# Substitutions in a minibinder against an archaeal dihydroneopterin aldolase

Target, dihydroneopterin aldolase: MRVEETEVFKKYFKNLTDRERAVFEGGITLGALFHQFVGTPVSKYNKESLERAIEEAMKNQPCVYDIKVKIRNVGEKYVSLDGKMLDVDLKIKINKTVAHLKLEYIPEIDYPLMYVKKFEE

Starting binder, 71 residues: LEEELRRLVAKHINVVKKNQYLPKAQRLQRVAIARQNIKEILEYFKRQGVPDSVLEEIWREAERELEILAQ

Predicted complex (target, then binder):
């Protein structure tokens, strides 16, 4: 079940702009995704179904407008899902503001970076 | 072969265990994901030659643990 914007939520977030709220919710969602699914065995045999399962699971988070998950560098053998294997595009919508966030492995620093890519209003 | 299978099944169960802080509806969703993925791993190892008696034992143990985690 998804958590949607309610009058109660507005009370607790009225000190934030729509952009600030969208970044906050997006960070929580990417962090939750990483924490909840890293370590899951994955191979070419379950890659696509696991991608869909993660997408569906994260739609329970507040204000998720869209999410696309790709698991990279999978092969025949099962390996534990590593944060470096995750490629996630997340859209968080607050009113007219859509924040585009990304989880992406950055080879230059050997790091699975979570960041805000852009806003649409 | 059997040792690797048991290790992979345990990893799926551990992913469910670390997510027990979630509300019940979300915990049940994680159990369902693990159940499906364990079935897929068991089918993979069946094709690799693991006997059905071993697969059934591992499945029974995993399902017992998952039912506890779903409470």
């Amino acid at each position: 079940m998804r958590v949607e914007e309610t009058e109660v939520f507005k009370k607790y977030f009225k000190n934030l702009t729509d952009r600030e709220r969208a970044v906050f919710e997006g960070g929580i969602t990417l962090g939750a995704l990483f924490h909840q699914f890293v370590g899951t065995p994955v191979s070419k045999y379950n890659k696509e179904s696991l991608e869909r399962a993660i997408e569906e699971a994260m739609k329970n988070q507040p204000c998720v407008y869209d999410i696309k998950v790709k698991i990279r560098n999978v092969g025949e053998k099962y390996v534990s899902l590593d944060g470096k294997m995750l490629d996630v595009d997340l859209k968080i919508k607050i009113n007219k503001t859509v924040a585009h966030l990304k989880l992406e492995y950055i080879p230059e620093i050997d790091y699975p970076l979570m960041y805000v890519k852009k806003f649409e209003e | 072969l059997e040792e690797e299978l048991r290790r992979l099944v345990a990893k799926h169960i551990n992913v469910v265990k670390k997510n027990q802080y979630l509300p019940k509806a979300q915990r049940l969703q994680r159990v369902a994901i693990a159940r499906q993925n364990i079935k897929e791993i068991l089918e993979y190892f069946k094709r690799q030659g693991v006997p059905d008696s071993v697969l059934e034992e591992i499945w029974r143990e995993a399902e017992r643990e998952l039912e506890i985690l779903a409470q």

On one side of the target site, helices present His35, Gln36, Phe37, Ala53, Ala57 and Asn60. Val38, Gly39, Thr40 and Pro41 lead across to Tyr45, Asn46, Ser49, Tyr78 and Ser80. The binder covers this surface with its first two helices and their connecting loop. All structures and binding outcomes here are computed, not measured.

Each design modifies the incumbent, the best binder so far.

## Arg30Met

Arg30Met is predicted to give a better binder. In the second helix, Arg30 hydrogen-bonds to target Gln36 and rests against Phe37. Methionine gives up the bond and packs against both, suggesting that a flexible, uncharged chain suits this partly aromatic surface. This design becomes the incumbent.

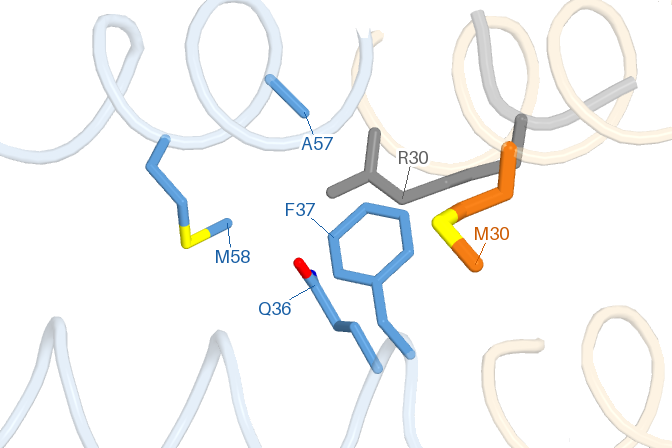
Arg30Met, with the old side chain gray, the new one orange, and target Gln36, Phe37, Ala57 and Met58 blue. Only one of the repeated predictions is pictured each time, with dashes for its possible hydrogen bonds; the text goes by what most predictions agree on, which may be fewer bonds.

## His12Glu + Met30Tyr

Predicted binding after His12Glu + Met30Tyr is about unchanged. In the first helix, His12 touches target Thr40 and Pro41; glutamate keeps the Pro41 contact and hydrogen-bonds to Thr40. Tyr30 retains methionine's partners, bonds to target Gln36 and reaches Ala57. Binder Asn37, however, loses its hydrogen bonds, possibly cancelling these gains. Neither substitution is kept.

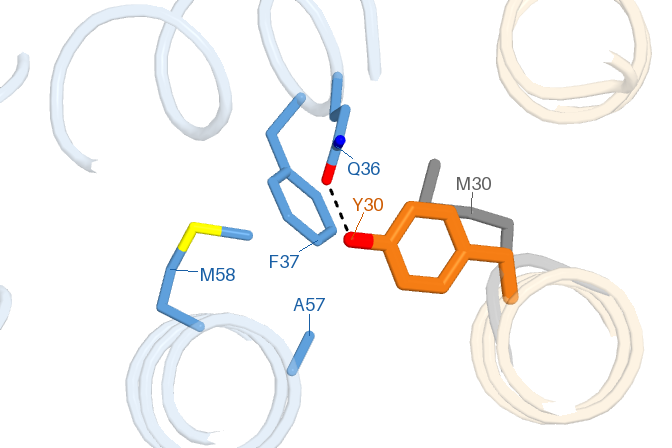
Met30Tyr beside target Gln36, Phe37, Ala57 and Met58.

## Lys18Trp

For Lys18Trp, predicted binding is much lower. Lys18, in the first helix, hydrogen-bonds to the backbone of target His35 and Val38. With tryptophan, the binder cannot be placed reliably. A bulky ring probably cannot replace a slender amine reaching toward backbone carbonyls, and lysine stays.

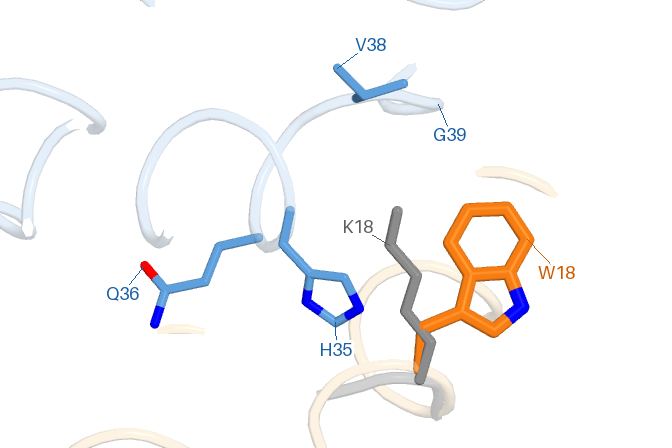
Lys18Trp overlaid on the incumbent's pose, near target His35, Gln36, Val38 and Gly39.

## Lys11Ile

Swapping in Lys11Ile is expected to leave a much weaker binder. Lys11 reaches from the first helix to hydrogen-bond with target Ser80. Isoleucine, shorter and nonpolar, only grazes Ser80 and Gly39, and binder Gln29 also loses its bond to target Asn60. The incumbent stands.

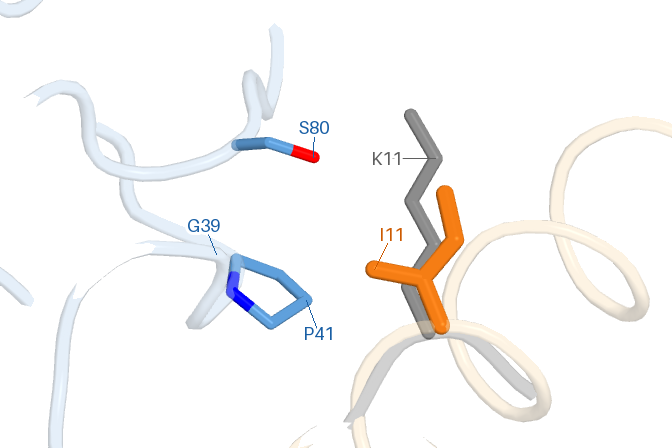
Lys11Ile beside target Gly39, Pro41 and Ser80.

## Lys11Val

Lys11Val is predicted to give a worse binder. Valine likewise only brushes target Gly39 and Ser80. Both replacements forfeit the Ser80 bond, which suggests that this position needs reach and a polar tip. Lys11 is retained.

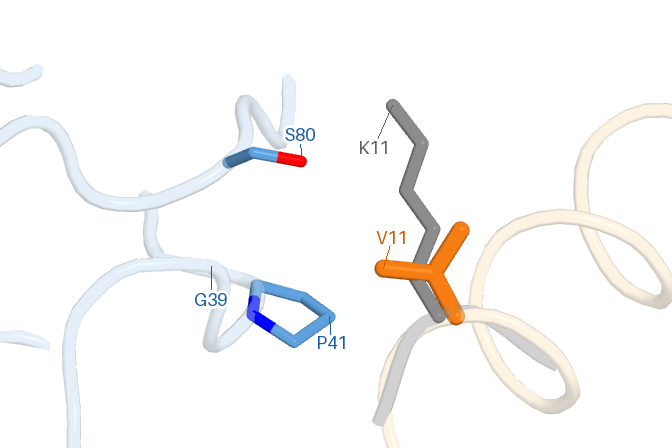
Lys11Val beside target Gly39, Pro41 and Ser80.

## Met30Tyr

Modelled binding after Met30Tyr alone is sharply reduced. Tyrosine still packs against target Gln36 and Phe37 and adds a bond to Gln36, while binder Asn37 loses its bond to the target Pro41 backbone. These contacts do not readily explain so large a drop. The earlier neutral pairing suggests that His12Glu compensates for the tyrosine. Met30 stays.

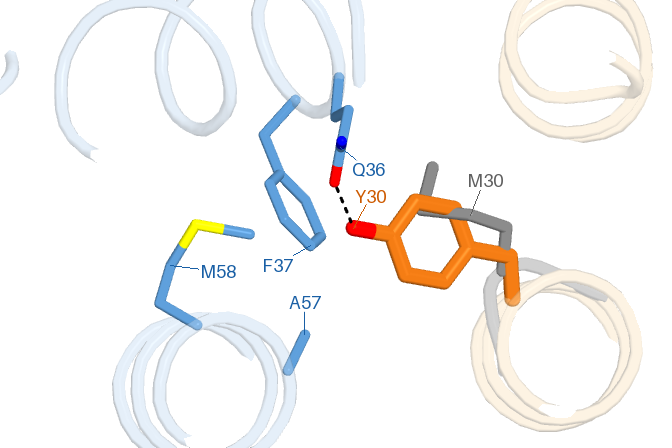
Met30Tyr beside target Gln36, Phe37, Ala57 and Met58.

## Ile33Met

For Ile33Met, computed binding is lower. Ile33, in the second helix, lies against target Phe37 and Ala53. Methionine keeps both and adds Leu50, but binder Gln29 loses contact with target Ala57. The stiffer, branched isoleucine may fit this hydrophobic patch better, and it is retained.

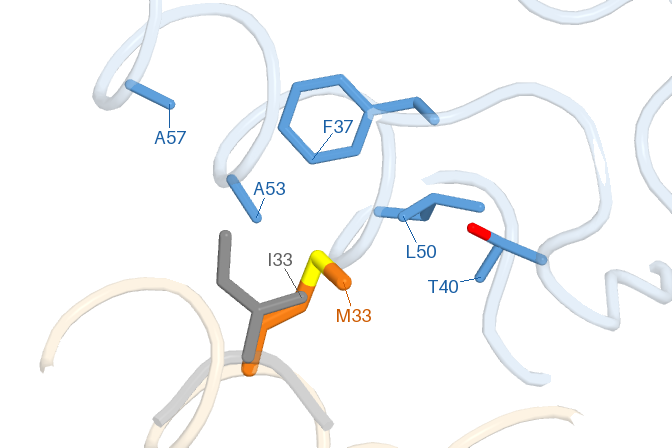
Ile33Met among target Phe37, Thr40, Leu50, Ala53 and Ala57.

## Asn19Ser + Glu40Val

Swapping in Asn19Ser + Glu40Val is expected to weaken binding greatly. In the incumbent, first-helix Asn19 bonds to the target Gln36 backbone, and second-helix Glu40 bonds to target Ser49. The variant has no dependable pose. Serine may be too short and valine's side chain cannot hydrogen-bond, but their effects cannot be separated. Both are dropped.

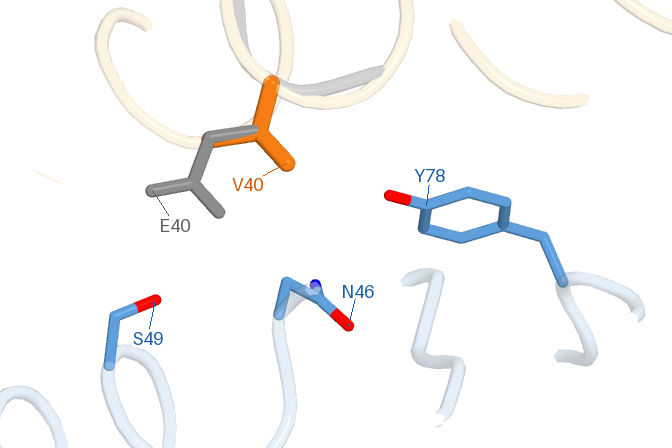
Glu40Val overlaid on the incumbent's pose, near target Asn46, Ser49 and Tyr78.

## Ile41Met + Tyr44His

Ile41Met + Tyr44His is predicted to make a better binder. Both positions lie in the second helix. Met41 keeps isoleucine's contact with target Tyr78 but leaves Pro41, while His44 packs against target Tyr45 and Tyr78 as tyrosine does. Binder Phe45 now also meets Tyr78. A flexible chain and a smaller ring may settle better around that target tyrosine, though neither can be credited alone. Both join Met30 in the incumbent.

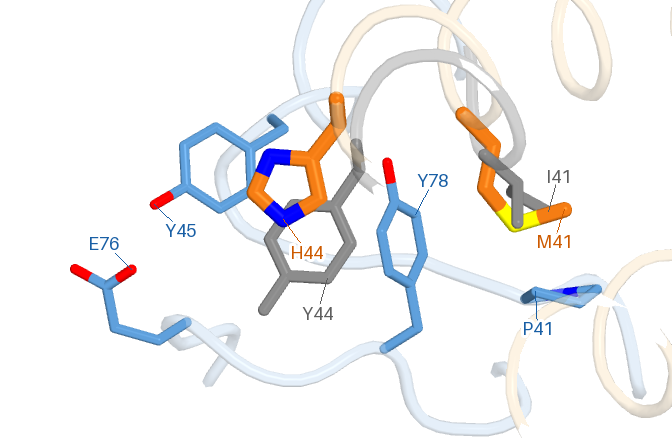
Ile41Met + Tyr44His beside target Pro41, Tyr45, Glu76 and Tyr78.

## Arg64Ala

Predicted binding after Arg64Ala is essentially unchanged. This position is in the binder's third helix, where neither residue makes lasting contact with the target, which probably explains the indifference. The substitution is not kept.

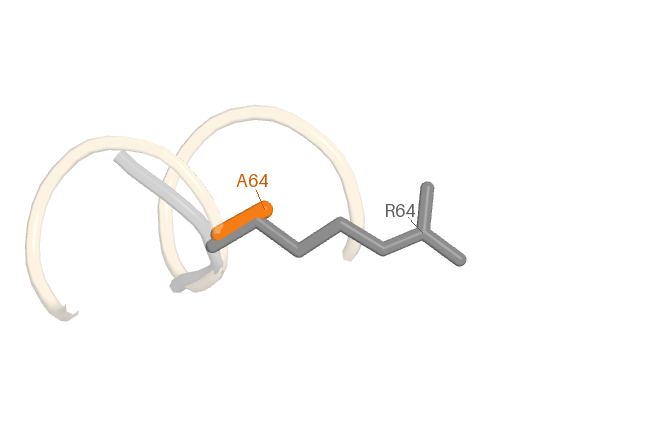
Arg64Ala, with no target residue near enough to draw.

## His12Arg + Glu40Ile

For His12Arg + Glu40Ile, modelled binding is far lower. His12 normally touches target Pro41, and Glu40 bonds to target Ser49. The variant's placement is too uncertain to assign contacts. Crowding by arginine or the loss of polarity at binder position 40 could be responsible, and the incumbent stands.

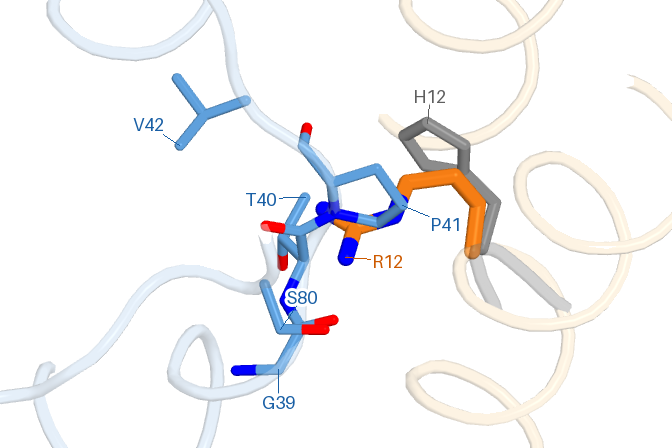
His12Arg overlaid on the incumbent's pose, near target Gly39, Thr40, Pro41, Val42 and Ser80.

## Ile33Arg

Swapping in Ile33Arg is expected to leave a far weaker binder. Arginine keeps isoleucine's contact with target Ala53 but loses Phe37. Binder Met30 also leaves Phe37, and binder Asn37 loses its bond to target Asn46. A charged group probably sits poorly on this hydrophobic patch. Ile33 stays.

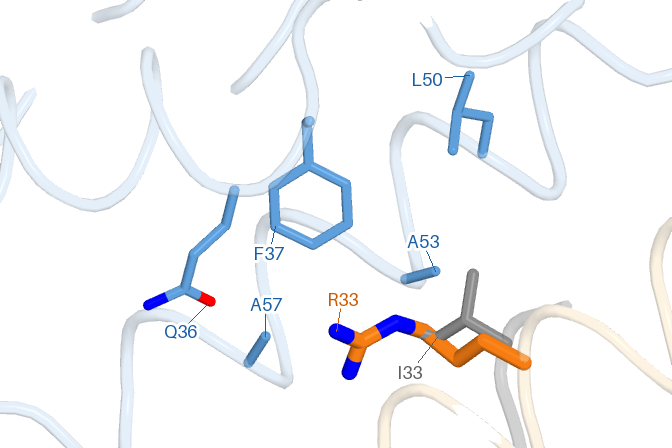
Ile33Arg among target Gln36, Phe37, Leu50, Ala53 and Ala57.

## Met41Trp

Met41Trp is predicted to give a much worse binder. Met41 rests against target Tyr78, whereas tryptophan yields no trustworthy arrangement of the complex. Its rigid double ring may be too large for the space, and methionine is retained.

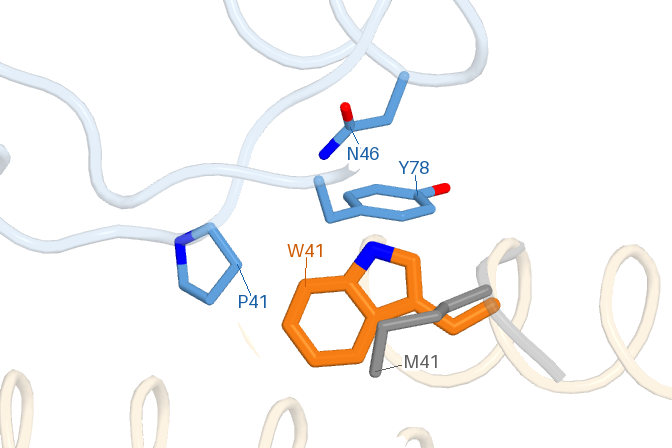
Met41Trp beside target Pro41, Asn46 and Tyr78.

## Leu22Pro

Computed binding after Leu22Pro is reduced. Leu22, in the binder's connecting loop, touches target Gln36; proline makes no persistent contact. Binder Lys18 and Asn19 also lose their bonds to the backbone of target His35 and Gln36, respectively. Proline may reshape the loop at a cost that new contacts elsewhere do not repay. Leucine stays.

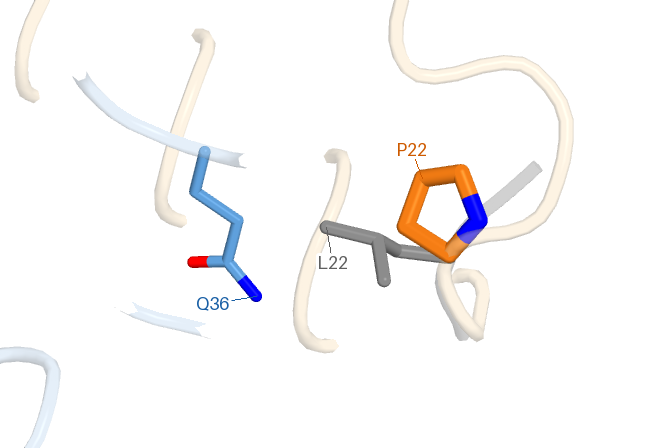
Leu22Pro beside target Gln36.

## Glu40Thr

For Glu40Thr, predicted binding is higher. Threonine trades glutamate's hydrogen bond to target Ser49 for packing against Tyr45 and Asn46, while binder Phe45 loses contact with target Tyr78. A short, uncharged polar residue may suit this target loop. The Ser49 bond appears dispensable, so its loss alone is unlikely to explain the earlier valine and isoleucine pairings. The incumbent takes on Glu40Thr.

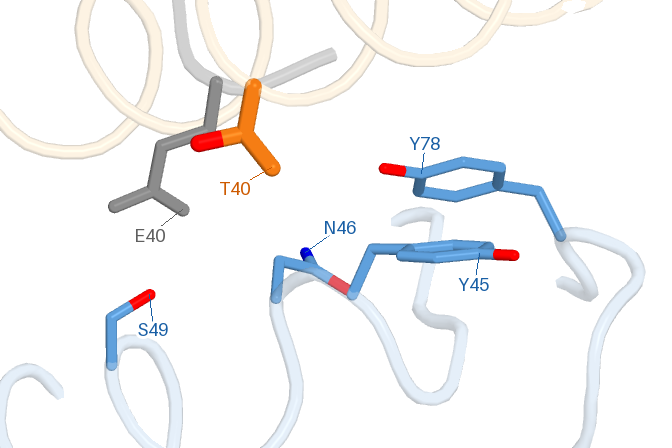
Glu40Thr beside target Tyr45, Asn46, Ser49 and Tyr78.

## Met41Tyr

Swapping in Met41Tyr is expected to weaken binding. Tyrosine keeps the contact with target Tyr78, packs against Pro41 and bonds to its backbone. However, binder Lys11 loses its bond to target Ser80, and other first-helix contacts shift. As with tryptophan, aromatic bulk may disturb the fit. Met41 stays.

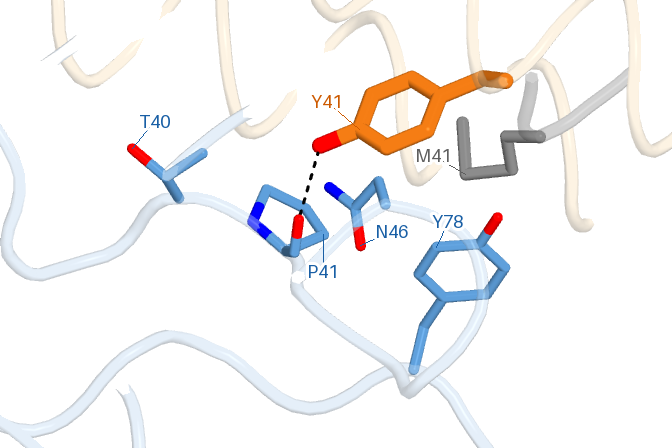
Met41Tyr beside target Thr40, Pro41, Asn46 and Tyr78.

## Val15Phe

Val15Phe is predicted to give a worse binder. Val15, in the first helix, sits against target Gly39 and Thr40. Phenylalanine keeps the latter contact but exchanges Gly39 for Phe37. A small residue probably lets the helix lie closer to the target strand, and valine is retained.

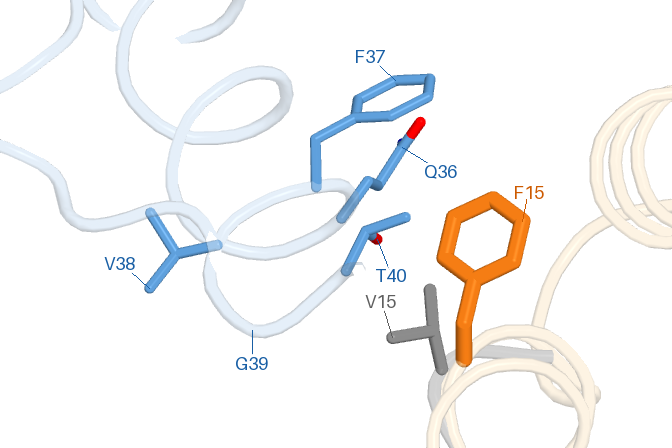
Val15Phe beside target Gln36, Phe37, Val38, Gly39 and Thr40.

## Arg30Met + Glu40Thr + Ile41Met + Tyr44His

The best design overall carries these four substitutions. Its predicted binding is far better than that of the starting binder, and its interface is modelled with confidence.

Final sequence: LEEELRRLVAKHINVVKKNQYLPKAQRLQMVAIARQNIKTMLEHFKRQGVPDSVLEEIWREAERELEILAQ

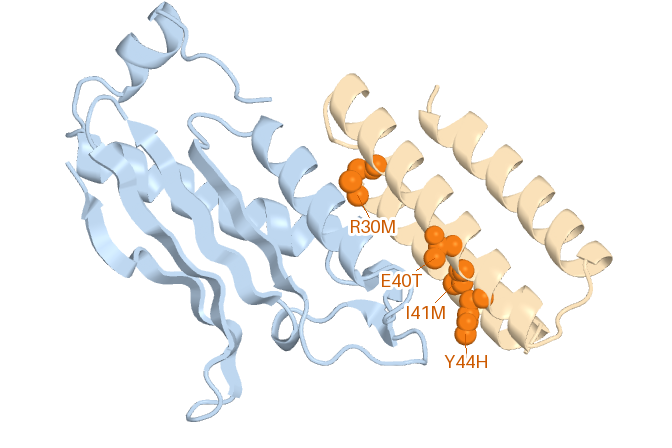
The final complex, with the target pale blue, the binder pale orange and the substituted side chains as orange spheres.

## What the target wants from a binder

On the binder's second helix, the predictions favor nonpolar packing against target Phe37, with methionine at position 30 and isoleucine at 33. Further along, they favor a compact threonine at 40 against target Tyr45 and Asn46, and the binder pair Met41 and His44 around target Tyr78.

On the first helix, they favor long hydrogen-bond donors: Lys11 for target Ser80, and Lys18 for the backbone of target His35 and Val38. They also favor a small Val15 against the target strand and, in the binder's loop, Leu22 against target Gln36.

The predictions argue against aromatic residues at binder positions 15, 18 and 41, tyrosine alone at 30, arginine at 30 or 33, short nonpolar residues at 11, and proline at 22. An added contact or hydrogen bond does not by itself predict stronger binding, so each substitution is best judged across the whole interface.